A nanobody against a bacterial anti-sigma factor antagonist

The starting design was a 120-residue nanobody set against an anti-sigma factor antagonist from the Bacteroidota/Chlorobiota group. All structures and binding outcomes described here were computed, and none came from an assay.

Target: MHNPSVMSFSVEPLNAETVVIRVGKALDFRNAAEFKAICQEQVQNGVRNFILDFSETGILDSTGLGAIFSLYRQVSPRNGQVVFASVSRPVQVVVQLTRTYKVFRQFPTVEAAQEALQQT

Starting nanobody: DVQLVESGGGLVQPGGSLRLSCAASGDVSRINAMGWYRQAPGKQRELVATIRSSGRTNYADSVKGRFTISRDNAKNTVYLQMNSLRPEDTAVYYCNAVKRVSPVSFKNYWGQGTLVTVSS

A model of the two together, with the target as the first chain:
């Protein structure tokens, strides 16, 4: 029996300390544990800066948001950052309603986020 | 499975120049980025410059305009040209390579470092 693995997330390393996570269609209760495991592996490899690319993302729930805050707590003591890029309209509604914009900077593109992170 | 050997460090007066080299050997396939990092005594290691497989370069603000990263693909070698050196550039300089090992995972490889001392 074949169960094809459909990756909802992808990782693109920019340097030893920074990665882009393409979130894909959703970050919610169904895949938040997978997101946490992927991010934990990157942190163990020395990554401390995360650009979350929401360009194709239509769903973000409280479980998914909790996973993002867990990542933030892991990297903050190491002068790391978690930033959002290309936030879609449905996700922006969640970000505004939950006031997560007060914690996570947003950029119109991944490129803009990368540029901002290298100024530190 | 990737070995990195730095060379070119030494003692130089303020205002002087040095060129660092990093030769990569072993299985050099799937390297997404290479770069230079430095660690001064009592400080955390910091990013200096990176070059991605696309050729795109990025620099720390403290070295922009003075340092240039480049790559010779035929030799699998990355260079850091350091001009207008200052005492605060004194550090051990480390070469890094970021290699993809799966769709969601990568590994960092580090050289042993080369000492740069900027002093009169």
């Amino acid at each position: 029996m074949h169960n094809p693995s459909v990756m909802s997330f992808s990782v693109e390393p920019l340097n030893a300390e920074t990665v882009v996570i393409r979130v894909g269609k959703a970050l919610d209760f169904r895949n938040a544990a997978e997101f946490k495991a992927i991010c934990q592996e990157q942190v163990q490899n020395g990554v401390r800066n995360f650009i979350l690319d929401f360009s194709e993302t239509g769903i973000l729930d409280s479980t998914g948001l909790g996973a993002i805050f867990s990542l933030y707590r892991q990297v903050s003591p190491r002068n790391g950052q978690v930033v959002f890029a290309s936030v879609s309209r449905p996700v922006q509604v969640v970000v505004q309603l939950t006031r997560t914009y007060k914690v996570f900077r947003q950029f119109p593109t991944v490129e803009a986020a990368q540029e901002a992170l290298q100024q530190t | 499975d990737v070995q990195l050997v730095e060379s070119g460090g030494g003692l130089v007066q303020p205002g002087g120049s040095l060129r660092l080299s990093c030769a990569a050997s072993g299985d050099v396939s799937r390297i997404n980025a290479m770069g230079w990092y430095r660690q001064a005594p009592g400080k955390q290691r910091e990013l200096v410059a990176t070059i991605r497989s696309s050729g795109r370069t990025n620099y720390a603000d403290s070295v922009k305009g003075r340092f240039t990263i480049s790559r010779d693909n035929a030799k699998n070698t990355v260079y850091l040209q350091m001009n207008s050196l200052r005492p605060e550039d004194t550090a051990v300089y480390y070469c890094n390579a970021v290699k993809r090992v799966s769709p969601v995972s990568f590994k960092n490889y580090w050289g042993q470092g080369t000492l740069v001392t900027v002093s009169s």

Residues are numbered sequentially along each chain, without antibody conventions. The binder's CDR3 lay across the target's strand and loop from V11 to A16 and reached the helix bearing I38, E41, Q42 and N45. CDR1 met the target's E12 and P13, CDR2 met its E111, Q114 and Q118, and framework residues Y37 and W110 flanked its A16. This design was the first running best.

The first mutant was N108G, in CDR3. The asparagine had rested against the target's A16 and hydrogen-bonded to that residue's backbone and to N45. The change was predicted to hurt binding greatly and was dropped. Glycine kept no stable contact, probably because it had no side chain to bridge the target's loop and helix.

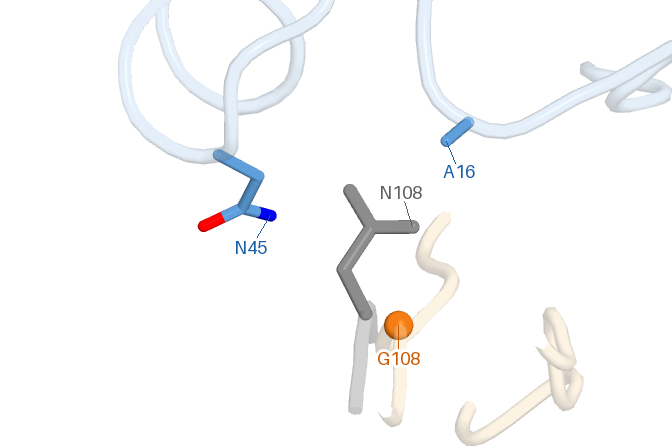
N108G beside target A16 and N45, with the old side chain gray, the new one orange and target residues blue. In every panel, a dashed line is a polar contact in that particular model; the text follows the consensus of the predictions, so the two can differ.

The binder's V104 leaned on the target's I38 and bonded through its backbone to Q42. In the model, the V104I change seemed to do essentially nothing, and valine stayed. Isoleucine kept the backbone bond but lay against V11 instead, apparently trading one hydrophobic contact for another.

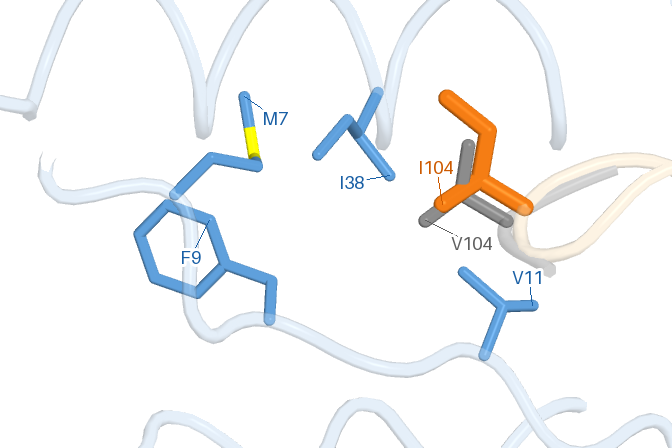
V104I near target F9, V11 and I38.

A33V enlarged a CDR1 residue that only grazed the target's L14. Tighter binding was computed for this mutant, which became the running best. Valine brushed P13, L14 and N15, while the binder's R52 gained a salt bridge to E12 and a hydrogen bond to the P13 backbone. The small branched side chain may have seated the neighbouring loops better against the strand.

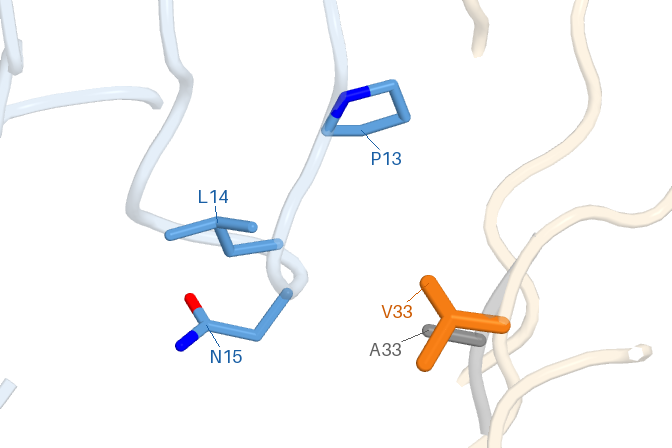
A33V beside target P13, L14 and N15.

P103T and S105P came together in CDR3. P103 had shared a backbone hydrogen bond with the target's V11, and S105 had bonded to E41. After these changes, the modelled binder held on more loosely than the running best, and both were discarded. Threonine made no lasting contact, proline merely rested on E41, and the binder's V104 and F106 lost their contacts with Q42. The loop had probably shifted, though neither change could be blamed alone.

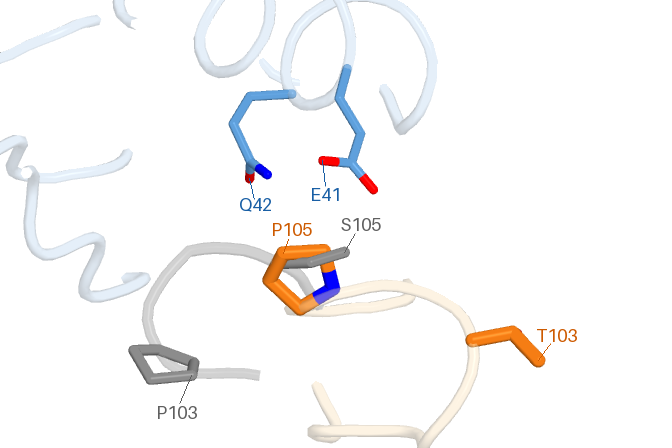
S105P and P103T, with target E41 and Q42.

The next mutant paired P103I with V104L, replacing the proline bonded to the target's V11 and a valine that now touched F9, I38 and Q42. What it did to predicted binding was essentially nothing, and it was set aside. Isoleucine only skimmed V11, while leucine still covered F9 and I38. The backbone bonds at both positions disappeared, as did the binder's S105 bond to E41, suggesting that these were individually dispensable.

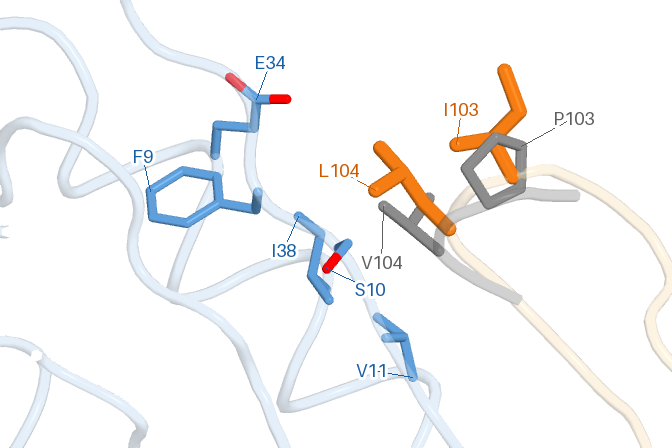
V104L and P103I near target F9, V11 and I38.

N32K and P103R followed. The binder's N32 by now made only glancing contact with the target's E12 and P13, while P103 had its backbone bond to V11. The pair was predicted to help binding and was carried forward. Lysine lay against P13. Arginine preserved the V11 bond, rested on S10 and hydrogen-bonded to the F9 backbone. Longer side chains plausibly extended the grip along the strand, but their separate shares were unknown.

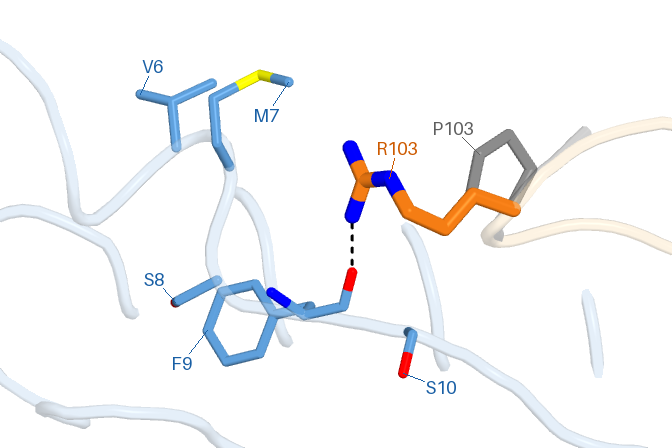
P103R along the target segment from V6 to S10.

V98M and S105R replaced CDR3 residues that touched the target's P13 and E41, respectively. These changes seemed to do little to computed binding and were not kept. Methionine spread over P13, N15 and A16, and arginine formed a salt bridge with E41. Losses elsewhere, including the binder's K32 contact with P13, may have offset these gains.

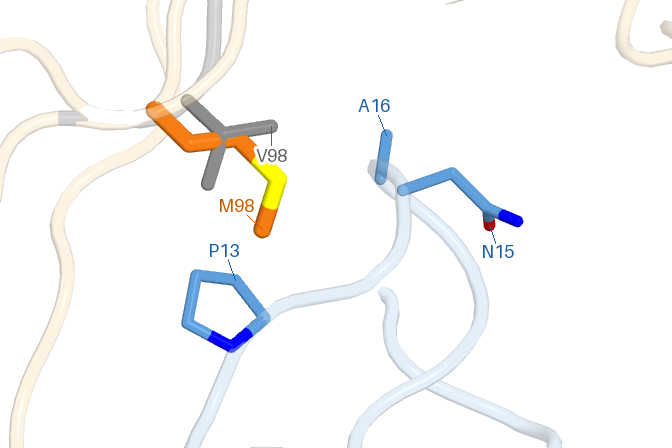
V98M beside target P13, N15 and A16.

F106L was combined with N108Q. The binder's F106 had covered the target's V11, P13, V19, Q42 and V47, with a backbone bond to N45, and N108 had linked A16 and N45. The computation gave tighter binding, making this the running best. Leucine kept V11, P13 and the N45 bond, and glutamine retained the asparagine's side-chain hydrogen bonds. The binder's V33 settled onto P13 and L14, and its L47 onto N15, although R52 lost its polar contacts. A closer overall fit may explain the gain, which belonged to the pair.

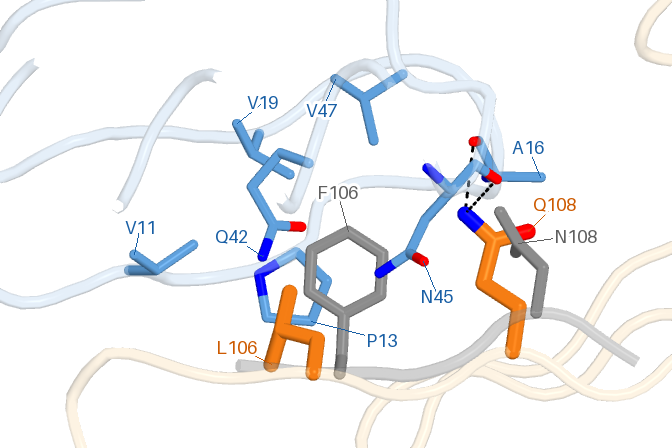
F106L and N108Q among target V11, P13, A16, V19, Q42, N45 and V47.

V98R and R100Q altered the valine resting on the target's P13 and the arginine that bonded to the V11 backbone and formed a salt bridge with E12. After these changes, the binder was expected to hold on far more loosely, and they were rejected. No reliable placement on the target emerged. Crowding a charge against P13, losing the salt bridge, or both could have been responsible.

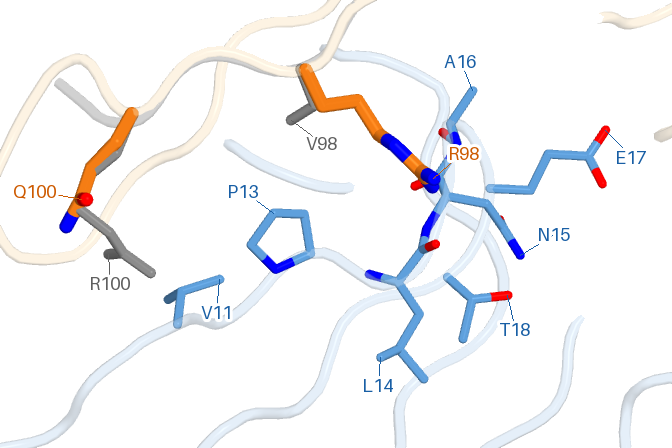
V98R and R100Q laid onto the earlier design's pose, near target V11 and P13 to T18.

N58A shortened a CDR2 residue that hydrogen-bonded to the target's Q114 and touched Q118. Its effect on modelled binding was essentially nil, so asparagine remained. Alanine lost the bond and scarcely reached Q118, implying that this polar contact contributed little.

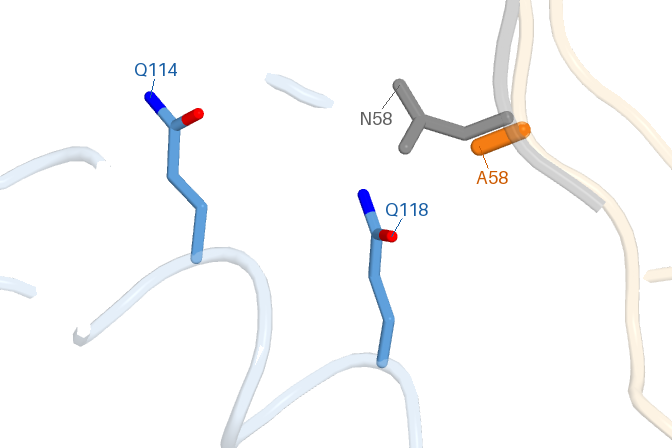
N58A facing target Q114 and Q118.

Another mutant joined V33L with L106P. The binder's V33 had covered the target's P13 and L14, while L106 touched V11 and P13 and bonded to N45. The pair was predicted to hurt binding severely and was abandoned. Leucine at 33 kept only P13. Proline touched V11, P13 and Q42 but lost the N45 bond, having no backbone NH to donate. A constrained CDR3 or excess bulk at 33 might each have spoiled the fit.

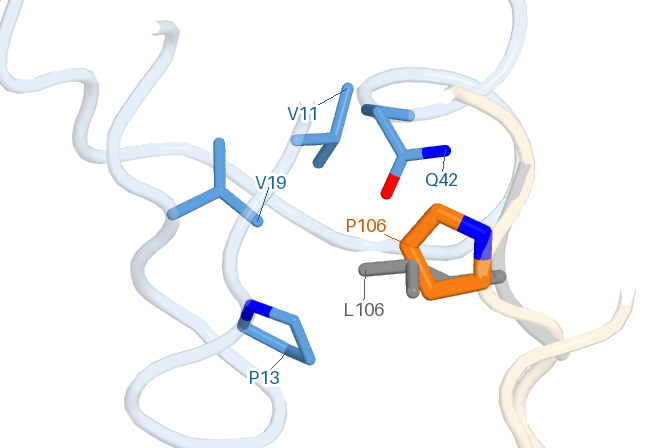
L106P among target V11, P13, V19 and Q42.

N58Q and Q108Y replaced the binder's links to target Q114 and Q118 and to A16 and N45, respectively. The changes seemed to leave predicted binding about level and were not adopted. Glutamine at 58 bonded to N15 and still touched Q118. Tyrosine lay against A16, N45 and V47 and bonded to Q42, so its broad ring may have compensated for the hydrogen bonds it gave up.

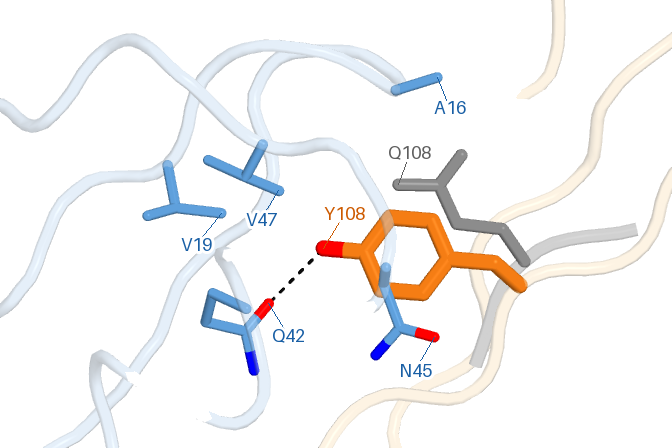
Q108Y near target A16, Q42, N45 and V47.

V33R put a long, charged side chain where the binder's valine met the target's P13 and L14. Much weaker binding was computed, and valine stayed. The mutant could not be positioned with confidence, probably because this close, largely nonpolar contact could not accommodate arginine.

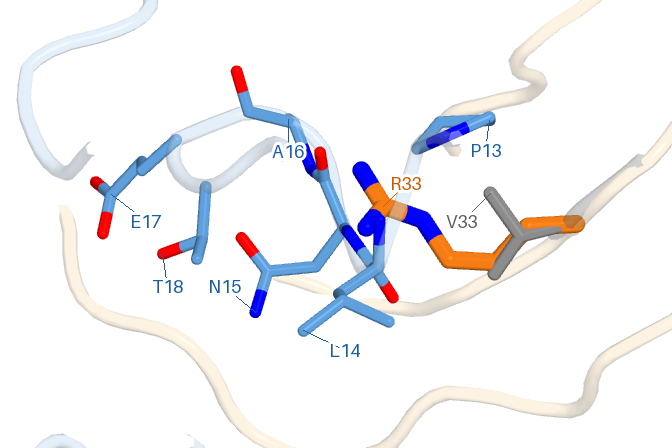
V33R laid onto the earlier design's pose, beside target P13 to T18.

L106W enlarged the binder residue lying over the target's V11 and P13. After this change, the modelled binder held on more loosely, and leucine was retained. Tryptophan kept those contacts and added a bond to the V11 backbone, but the binder's R100 lost its own bond there, and K32 and V33 left P13. The large ring appeared to displace its neighbours, a cost that R52's restored polar contacts did not repay.

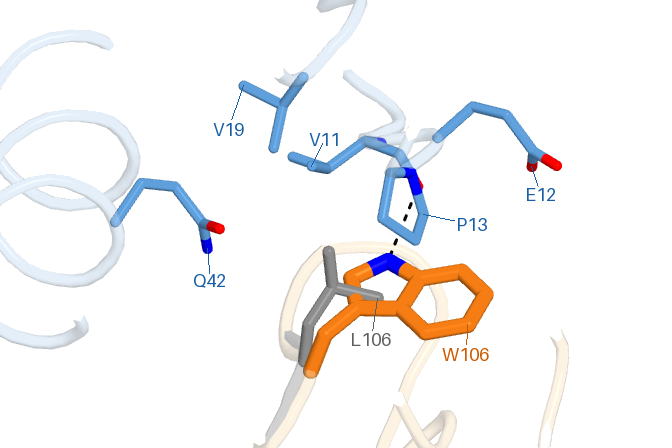
L106W among target V11, E12, P13, V19 and Q42.

R52F came with V104N. The binder's R52 now only brushed the target's L14 and Q114, while V104 covered F9 and I38. The mutant did essentially nothing to expected binding and was passed over. Phenylalanine took up contact with L14 as the binder's V33 lost it, and asparagine kept I38 but not F9. Both positions seemed tolerant, although opposing effects could have cancelled.

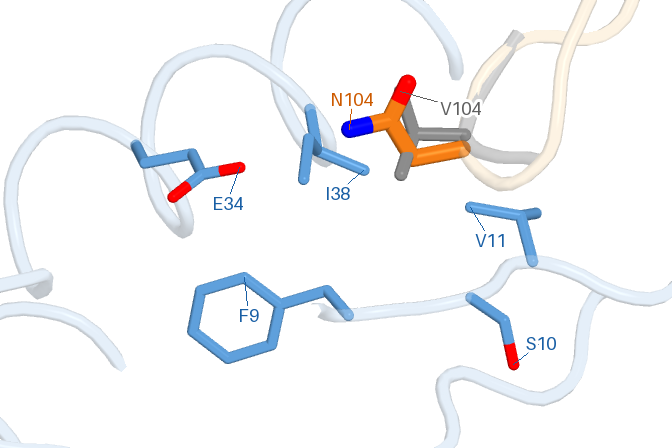
V104N near target F9, V11 and I38.

N96L changed a CDR3 residue that just reached the target's A16. It was predicted to leave binding about the same and was not kept. Leucine pressed against A16 and the binder's Y37 bonded to E17, but L106 lost its bond to N45, perhaps evening the balance.

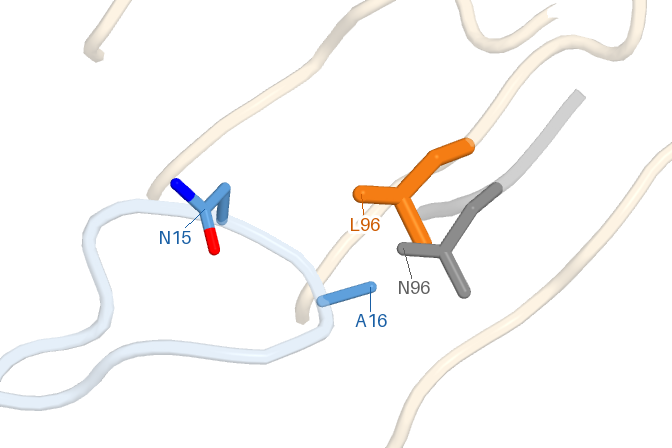
N96L beside target N15 and A16.

The best design overall was the one completed by F106L and N108Q, which also carried N32K, A33V and P103R. It was predicted to bind far better than the start, with a confidently modelled interface.

Final nanobody: DVQLVESGGGLVQPGGSLRLSCAASGDVSRIKVMGWYRQAPGKQRELVATIRSSGRTNYADSVKGRFTISRDNAKNTVYLQMNSLRPEDTAVYYCNAVKRVSRVSLKQYWGQGTLVTVSS

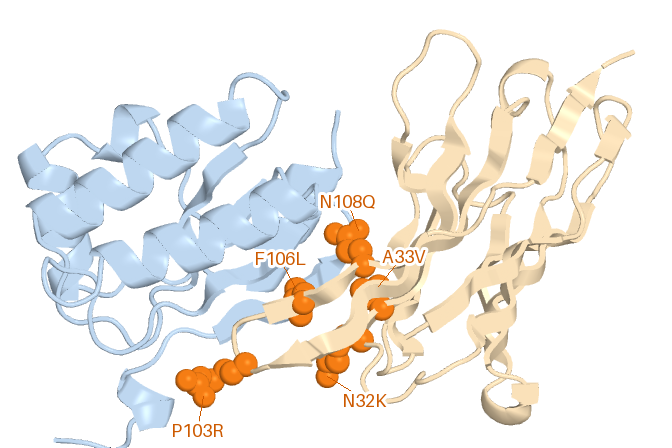
The whole final complex, with the target pale blue, the binder pale orange and side chains that differ from the start as orange spheres.

For this target, the predictions favored a close fit along F9 to A16, centred on P13. On the binder, that meant a small branched side chain at 33, a moderate hydrophobic one at 106, and a side chain at 108 able to span target A16 and N45, as glutamine did. Lysine at 32 and arginine at 103 were favored as a pair, and V98 and R100 were best preserved together. Positions 58, 96 and 104 tolerated substitution, and added contacts alone did not ensure a predicted gain. The models argued against arginine at 33, tryptophan at 106 and glycine at 108, and, less certainly because other changes accompanied them, against proline at 105 or 106.